User: This patch of FliW, a flagellar assembly factor from Microbacteriaceae, poses a mixed problem: a greasy, partly aromatic surface with charged arginines and a glutamate around it. A nanobody has to cover the grease without leaving those charges unanswered. Here are the starting sequences.

Target, FliW (possibly one domain of it): MNLTFIAPPPGFDPHTVFDLTTVEGAAGLYTLEDVDGADLRLFLVAPQLFVPDYSPELTTEHFAPLGAADASDVDVFVVASIEDGAPVVNLLAPILVNPSTLSATQVILDEKDWPLRAELIRPAA

Starting nanobody: QVQLVESGGGSVQAGGSLRLSCAASGNTDSINAMGWFRQAPGKEREGVAALSTDDGSTYYADSVKGRFTVSLDNAKNTVYLQMNSLKPEDTALYYCAASTFDIIVLRGYPELVSYWGQGTQVTVSA

Co-folded model of the target and the binder:
């Protein structure tokens, strides 16, 4: 899926165009790669599989810039990384994707104290 | 928190065998998979073989399947790579890798590898 971010994600200036691709054999894990091959690769997770308590409240200010009429029109992803050997996800700043417009944005949630780094635990089989 | 120490690299003629070892120390209870990457000069680091410490499942790159065997000694927290029928294209720097997440990381997602060894050279001459 080829996505255009409405602004470069933090740390990725000036890159706005990325390919979102599923990781074969790992349900809920995705790569987000810069289309120009600048060695910019992020890892995203679908939080409903890995963080069942994560229920972000999205506002019109979050999703309307993506051309979405309501929160159900966007998909939510969280960035995964390694910190001190442990996989963590950023629950404070999800990535929103409108699959109808192929647009994306990263937003910072301010209505709850979602952690910037939450431990990613592999779901039980 | 985890250190990985490799050994067993060296030079061998084509058709020969080598056995690499990687001993893990520290907080090893968090490790869910151990395995091996390799990197030849001018090439990307690639996953070679891996083993889940959870269920014992394995992964092998197509280029080494049938020739290489990964195994784990739980009592010693040591992963081994038995390399048989070695070819000149197997020449590379071999890295031990450990993941606290999933064996999928060791197939080709080095950015998500939790711990790396320092590498051991394997050279296969024609």
């Amino acid at each position: 899926m080829n996505l255009t971010f409405i602004a470069p994600p933090p740390g990725f200036d000036p890159h706005t165009v990325f390919d979102l691709t599923t990781v074969e054999g790992a349900a809920g894990l995705y790569t987000l790669e810069d289309v120009d091959g600048a060695d910019l690769r992020l890892f995203l997770v679908a939080p409903q599989l890995f963080v069942p308590d994560y229920s972000p409240e999205l506002t019109t200010e979050h999703f309307a810039p993506l051309g979405a009429a309501d929160a159900s029109d966007v998909d939510v992803f969280v960035v995964a990384s390694i910190e001190d050997g442990a996989p963590v996800v950023n629950l404070l700043a999800p990535i929103l994707v409108n699959p109808s417009t192929l647009s994306a944005t990263q937003v910072i949630l301010d209505e709850k104290d979602w952690p910037l780094r939450a431990e990613l635990i592999r779901p039980a089989a | 928190q985890v250190q990985l120490v490799e050994s067993g690299g060296g030079s061998v003629q084509a058709g020969g065998s080598l056995r690499l070892s990687c001993a893990a120390s520290g907080n090893t209870d968090s490790i869910n998979a151990m395995g091996w990457f390799r990197q030849a000069p001018g090439k990307e680091r690639e996953g070679v073989a891996a083993l889940s410490t959870d269920d014992g499942s394995t992964y092998y790159a197509d280029s080494v399947k049938g020739r290489f065997t990964v195994s784990l000694d739980n009592a010693k927290n040591t992963v081994y790579l038995q390399m048989n029928s070695l070819k000149p294209e197997d020449t590379a720097l071999y890295y031990c890798a450990a993941s606290t997440f999933d064996i999928i990381v060791l197939r080709g997602y080095p950015e998500l590898v939790s711990y790396w060894g320092q590498g051991t050279q394997v050279t296969v001459s024609a």

How does the starting design meet that surface?

Model: Mostly through CDR3. Residues are numbered sequentially along each chain. The binder's Phe101 lies against the target's Phe50, Pro87, Leu120 and Arg122, while its Tyr109 covers Val23, Thr31, Arg41 and Phe43. Binder Leu112 sits on Phe43 and Ile82. Among the polar contacts, binder Glu111 forms a salt bridge with target Arg41, Asp54 in CDR2 and Asp102 each pair with Arg122, and the side chains of Thr100 and Ser114 hydrogen-bond to the backbone of Gly85. All of this is computed, not measured: both the structures and the verdicts on binding come from modelled complexes and how favorable their interfaces look.

User: Take a mutant with four CDR3 mutations: T100I, I104L, E111I and S114Q. How does it compare with the start, which is the running best for now?

Model: It is predicted to impair binding, so the start stays the running best. The model doesn't settle on a reliable pose, so there are no new contacts to read. What is at risk is clear from the old ones: Thr100 and Ser114 hydrogen-bond to Gly85, Glu111 pairs with Arg41, and Ile104 touches Val23 and Ala26. Isoleucine at 111 has no charge to offer Arg41, which may be part of the trouble, but four mutations arrive together and none can be singled out.

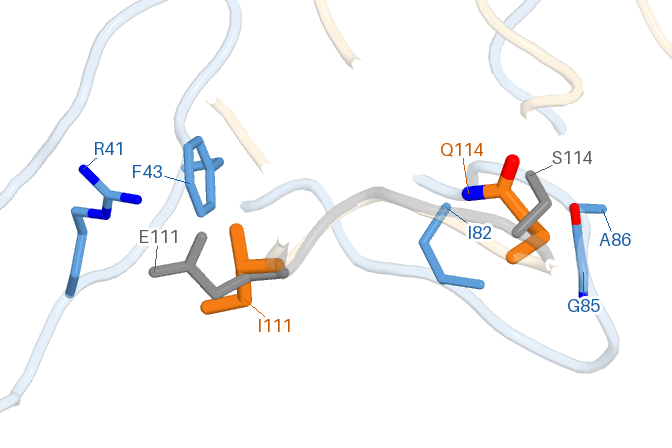
Close-up of E111I and S114Q laid onto the earlier design's pose, near target Arg41, Phe43, Ile82, Gly85 and Ala86, with the old side chains gray, the new ones orange and the target's residues blue. Dashes in these pictures mark polar contacts in a single prediction; only those that persist from model to model count as bonds in the text.

User: Next, two mutations at the start of CDR3: S99M and F101W.

Model: Computed binding goes up, and this mutant becomes the running best. Trp101 moves onto a greasy group of target residues, Leu29, Val45, Ala80, Ile82 and Pro87, whereas Phe101 had leaned on Phe50, Pro87, Leu120 and Arg122. Binder Ile103 also gains Ala26 and Phe50. There are costs: Asp102 loses its salt bridge with Arg122, Ile104 loses Ala26 and Leu112 loses Ile82. The larger aromatic surface of tryptophan probably suits this hydrophobic ground. Met99, like Ser99, has no steady target contact, though its share isn't isolated.

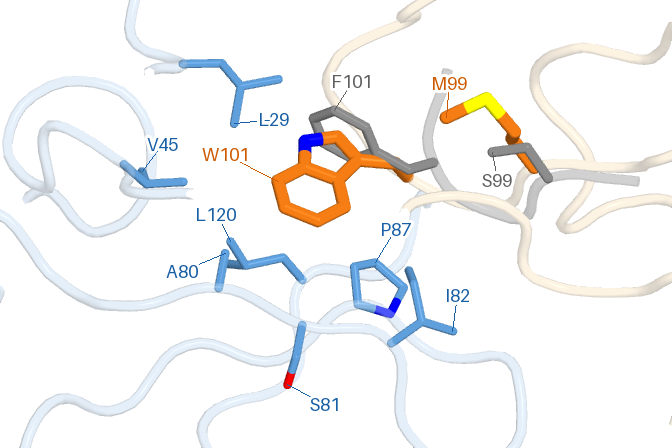
Close-up of F101W and S99M, with target Leu29, Val45, Ala80, Ser81, Ile82, Pro87 and Leu120.

User: On that background, what about D54I in CDR2 together with E111M, S114F and Y115N in CDR3?

Model: This mutant is predicted to impair binding severely; the running best is unchanged. Again no dependable pose emerges. The side chains replaced had paired Asp54 with Arg122 and Glu111 with Arg41, while Ser114 and Tyr115 both met Gly85. Two acids facing target arginines become neutral at once, a likely handicap, although the four mutations can't be separated.

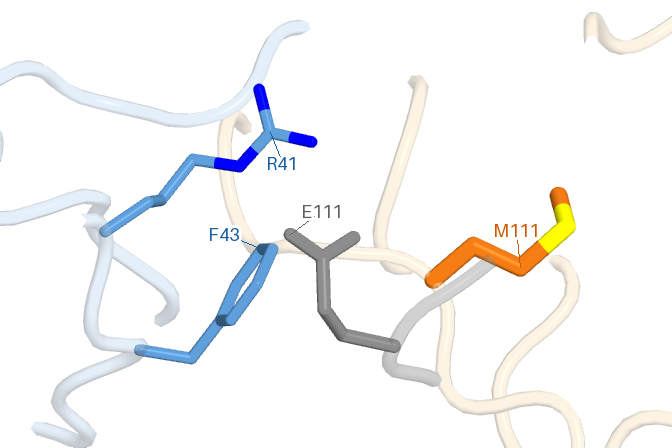
Close-up of E111M laid onto the earlier design's pose, with target Arg41 and Phe43.

User: And D29Q in CDR1 with T100L, R107K and E111R in CDR3?

Model: Computed binding goes down sharply, and the running best stands. The model can't place this mutant with confidence either. Asp29 had no steady contact to lose, but Thr100 held the Gly85 backbone, Arg107 formed a salt bridge with target Glu24, and Glu111 formed one with Arg41. E111R sets a positive charge where the target already has one, so repulsion is a plausible contributor; the set as a whole is what fails in the prediction.

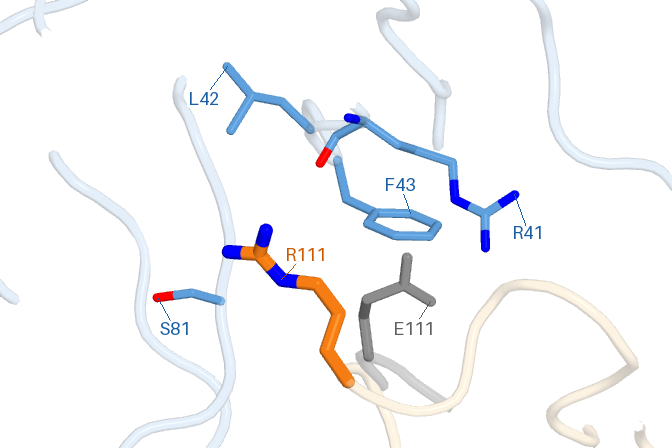
Close-up of E111R laid onto the earlier design's pose, with target Arg41, Leu42, Phe43 and Ser81.

User: Then a single mutation, R107M, in the middle of CDR3.

Model: It is predicted to impair binding, so Arg107 remains. The arginine had packed against target Glu24 and paired with its charge; Met107 makes no steady contact. The neighboring Gly108 picks up a hydrogen bond from its own backbone to Arg41, but that doesn't make up the difference. Losing the charge opposite Glu24 is the simplest explanation.

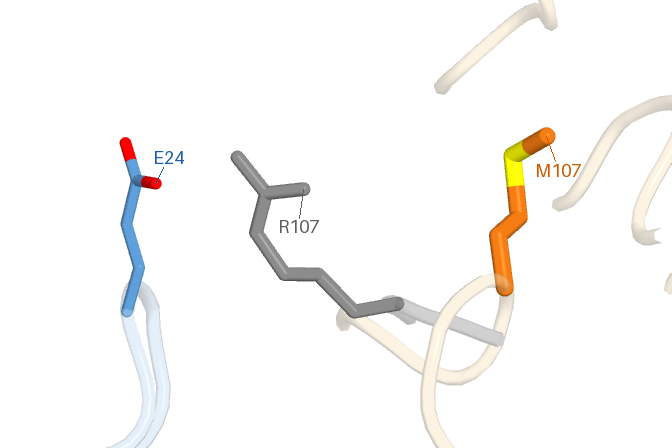
Close-up of R107M, with target Glu24.

User: What does N32K in CDR1 do?

Model: Almost nothing: computed binding holds level, and the mutant isn't carried forward. Asn32 had rested on target Arg122, and Lys32 gives that contact up, perhaps because two positive charges don't sit well together. The level result suggests the contact was contributing little.

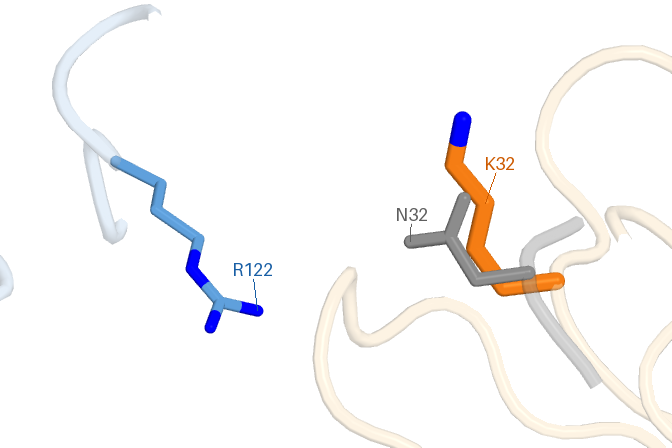
Close-up of N32K, with target Arg122.

User: Back in CDR3, how about D102E with Y109Q?

Model: This pair is predicted to impair binding badly, and the running best keeps both original residues. Asp102 had only brushed past Leu120, Ile121, Arg122 and Pro123, while Tyr109 lay across Val23, Thr31, Arg41 and Phe43. No trustworthy pose is found for the mutant. Glutamine lacks the aromatic ring that covered Phe43, so Y109Q is the likelier culprit, though the pair doesn't prove it.

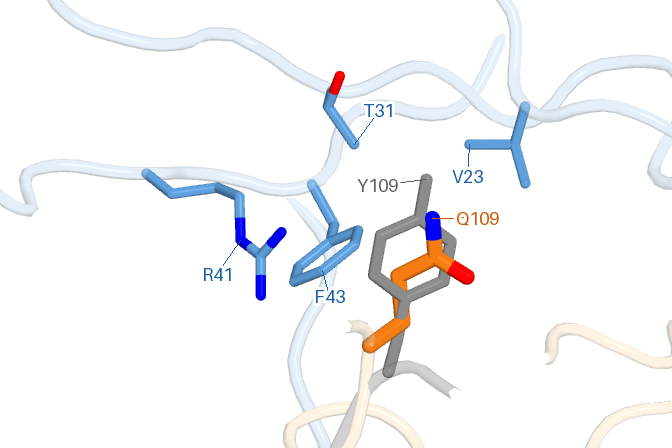
Close-up of Y109Q, with target Val23, Thr31, Arg41 and Phe43.

User: Position 32 again, this time with an aromatic: N32Y.

Model: Computed binding is essentially unchanged, and Asn32 stays for now. Tyr32 keeps the contact with target Arg122 that the asparagine had. With lysine losing that contact and tyrosine keeping it, both to no real effect, position 32 looks tolerant on this background.

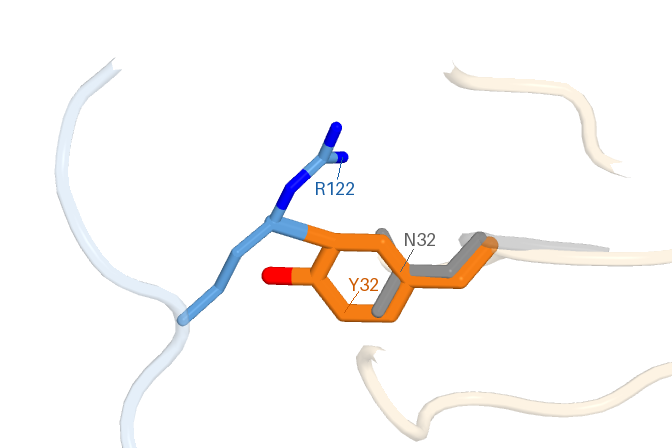
Close-up of N32Y, with target Arg122.

User: Now N32K returns in company, with R107S, G108R and Y115F.

Model: The combination is predicted to improve binding and becomes the running best. Lys32 and Ser107 drop the contacts with Arg122 and Glu24, and Arg108 makes no steady one. Phe115 still packs on Gly85 as Tyr115 did. Elsewhere, binder Leu106 gains Leu29, while Ile103 loses Phe50 and Tyr109 loses Val23. On balance the contacts don't explain the gain. N32K alone was neutral and R107M alone was unfavorable, so the credit belongs to the set. It also shows that the salt bridge to Glu24 can be given up in the right context.

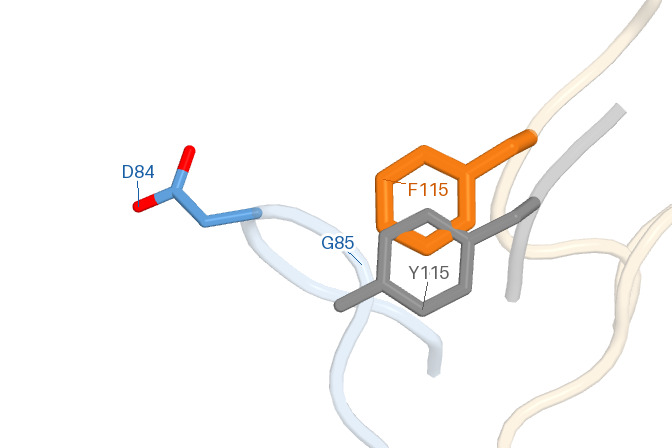
Close-up of Y115F, with target Asp84 and Gly85.

User: Next to position 32 in CDR1, what about A33I?

Model: Computed binding goes up by a large margin, and Ile33 joins the running best. Yet neither Ala33 nor Ile33 has a steady target contact, and the only listed change is a loss, Ile103 coming off Ala26. The contacts therefore don't account for the gain. An indirect effect, with the bulkier side chain supporting the binder's own loops, is possible but unproven.

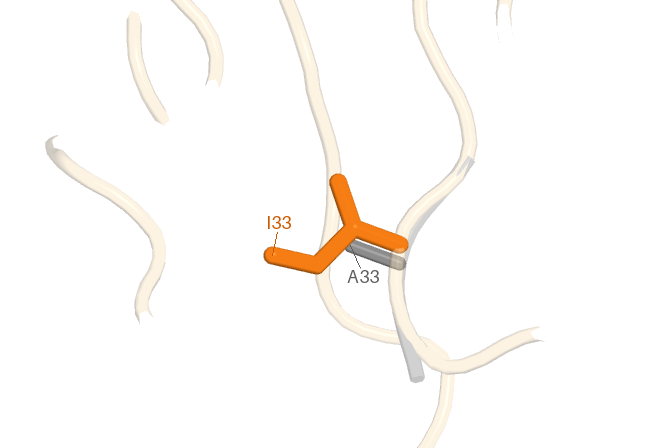
Close-up of A33I, where no target residue is close enough to be drawn.

User: And S52N in CDR2?

Model: This mutant is predicted to impair binding, so Ser52 stays. Position 52 doesn't steadily touch the target with either residue. Asp102 recovers its salt bridge with Arg122 and Ile103 returns to Ala26, while Leu112 lets go of Ile82. A list with more gains than losses sits beside a poorer prediction, and the contacts don't resolve that.

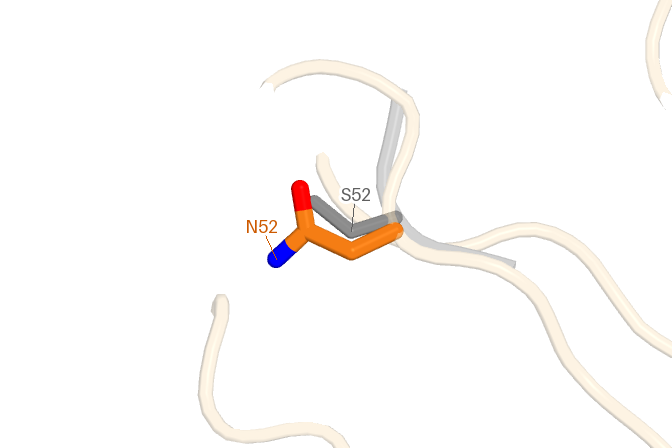
Close-up of S52N, where no target residue is close enough to be drawn.

User: Leu112 sits on greasy residues. Does a bigger side chain, L112F, do as well there?

Model: No, computed binding goes down, and Leu112 is retained. Phe112 still covers target Phe43 and Ile82, and Trp101 even gains Phe50, but Tyr109 loses Thr31. The extra bulk may disturb its neighbors more than it helps locally.

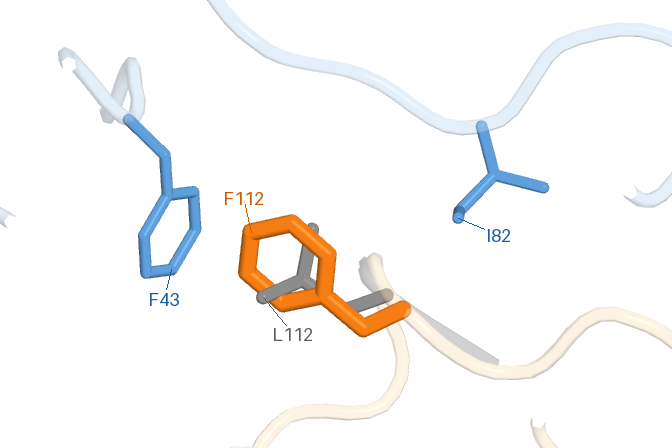
Close-up of L112F, with target Phe43 and Ile82.

User: What if L112F comes with T100F, W101F and I104P?

Model: That mutant is predicted to impair binding severely, and nothing is carried forward. No reliable pose results. At stake are the Thr100 hydrogen bond to Gly85, the Trp101 contacts with Leu29, Val45, Ala80, Pro87 and Leu120, and Leu112 on Phe43 and Ile82; Ile104 had no steady contact. L112F was already unfavorable alone. The others can't be ranked, though proline's rigidity could also strain the loop.

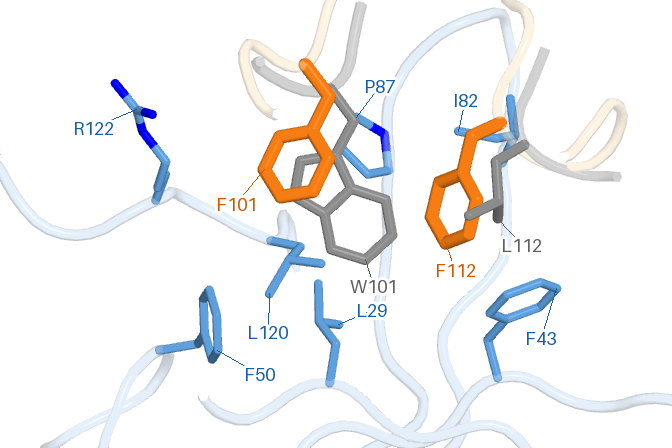
Close-up of W101F and L112F, with target Leu29, Phe43, Phe50, Ile82, Pro87, Leu120 and Arg122.

User: Tyr109 on its own, then: Y109P?

Model: Computed binding falls steeply, and Tyr109 stays. In the running best it packs on target Thr31, Arg41 and Phe43; with proline, the model no longer finds a convincing pose. Since this is a single mutation, the drop belongs to position 109, and loss of the aromatic ring is the likely reason.

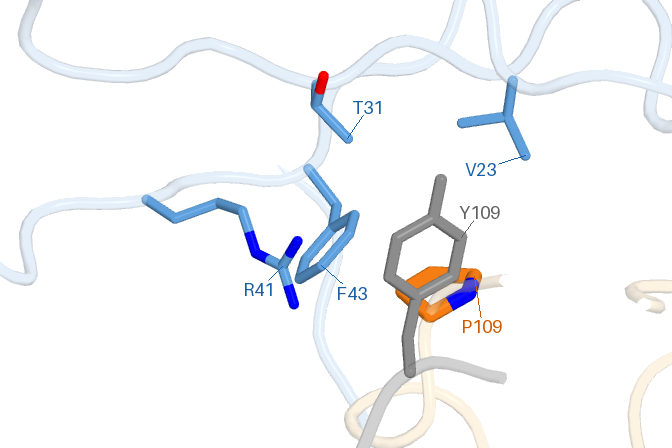
Close-up of Y109P, with target Val23, Thr31, Arg41 and Phe43.

User: Consider K32A, W101F, R108G and F115Y together.

Model: This is predicted to impair binding greatly, so the running best is untouched. Phe101 keeps only a light touch on Ile82, where Trp101 had covered Leu29, Val45, Ala80, Pro87 and Leu120. Positions 32 and 108 have no steady contact before or after, and Tyr115 packs on Gly85 more firmly than Phe115 did. The smaller aromatic at 101 is the most visible loss, but the other three mutations may contribute.

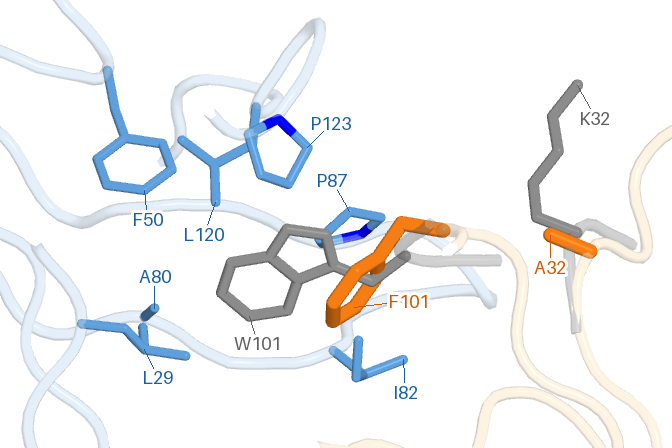
Close-up of W101F and K32A, with target Leu29, Phe50, Ala80, Ile82, Pro87, Leu120 and Pro123.

User: And Y109A?

Model: Again, computed binding goes down by a large margin, and Tyr109 is kept. Ala109 still reaches Phe43 but loses Thr31 and Arg41. A small side chain without a ring probably leaves too much of this surface uncovered.

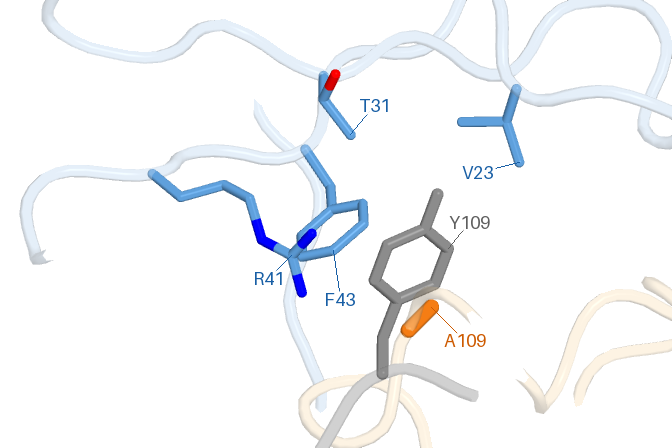
Close-up of Y109A, with target Val23, Thr31, Arg41 and Phe43.

User: So which design is the overall best?

Model: The A33I mutant, which also carries N32K, S99M, F101W, R107S, G108R and Y115F. It is predicted to bind far better than the start; whether it truly binds is unknown.

Best design: QVQLVESGGGSVQAGGSLRLSCAASGNTDSIKIMGWFRQAPGKEREGVAALSTDDGSTYYADSVKGRFTVSLDNAKNTVYLQMNSLKPEDTALYYCAAMTWDIIVLSRYPELVSFWGQGTQVTVSA

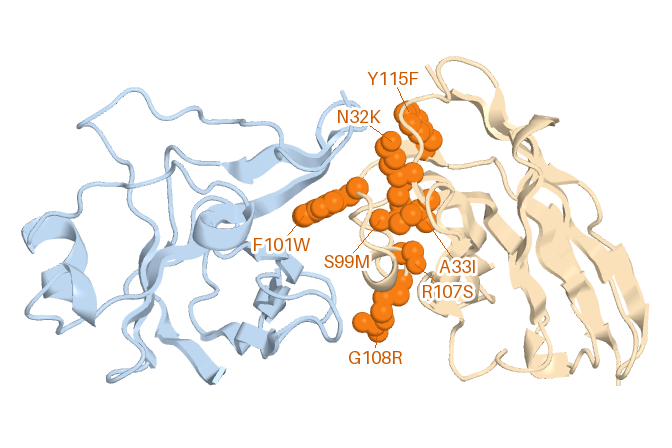
The whole final complex, with the target pale blue, the binder pale orange and the side chains that differ from the start shown as orange spheres.

User: What, then, does this target want from a binder?

Model: The predictions favor a CDR3 that covers the grease and answers Arg41. Position 109 has the firmest case: tyrosine over Thr31, Arg41 and Phe43, since proline and alanine each fail badly alone. Position 101 favors tryptophan against Leu29, Val45, Ala80, Pro87 and Leu120; phenylalanine does worse each time, though always alongside other mutations. Position 112 favors leucine on Phe43 and Ile82, with phenylalanine unfavorable even alone.

At 111, an acid facing Arg41 is favored. Isoleucine, methionine and arginine all appear in losing sets, so the case is consistent but not isolated. The same caution applies to the small hydroxyl side chains at 100 and 114 that hydrogen-bond to Gly85: larger replacements lose, but only in company.

Other positions depend on context. Arg107 helps by pairing with Glu24 on one background, yet serine is accepted within a winning set. Position 32 tolerates change. Isoleucine at 33 is strongly favored and asparagine at 52 disfavored, neither for a reason the contacts reveal.

What to avoid, then, is stripping the ring from 109, shrinking the aromatic at 101, adding bulk at 112, or placing a neutral or positive side chain opposite Arg41. Counting contacts alone is also a poor guide here.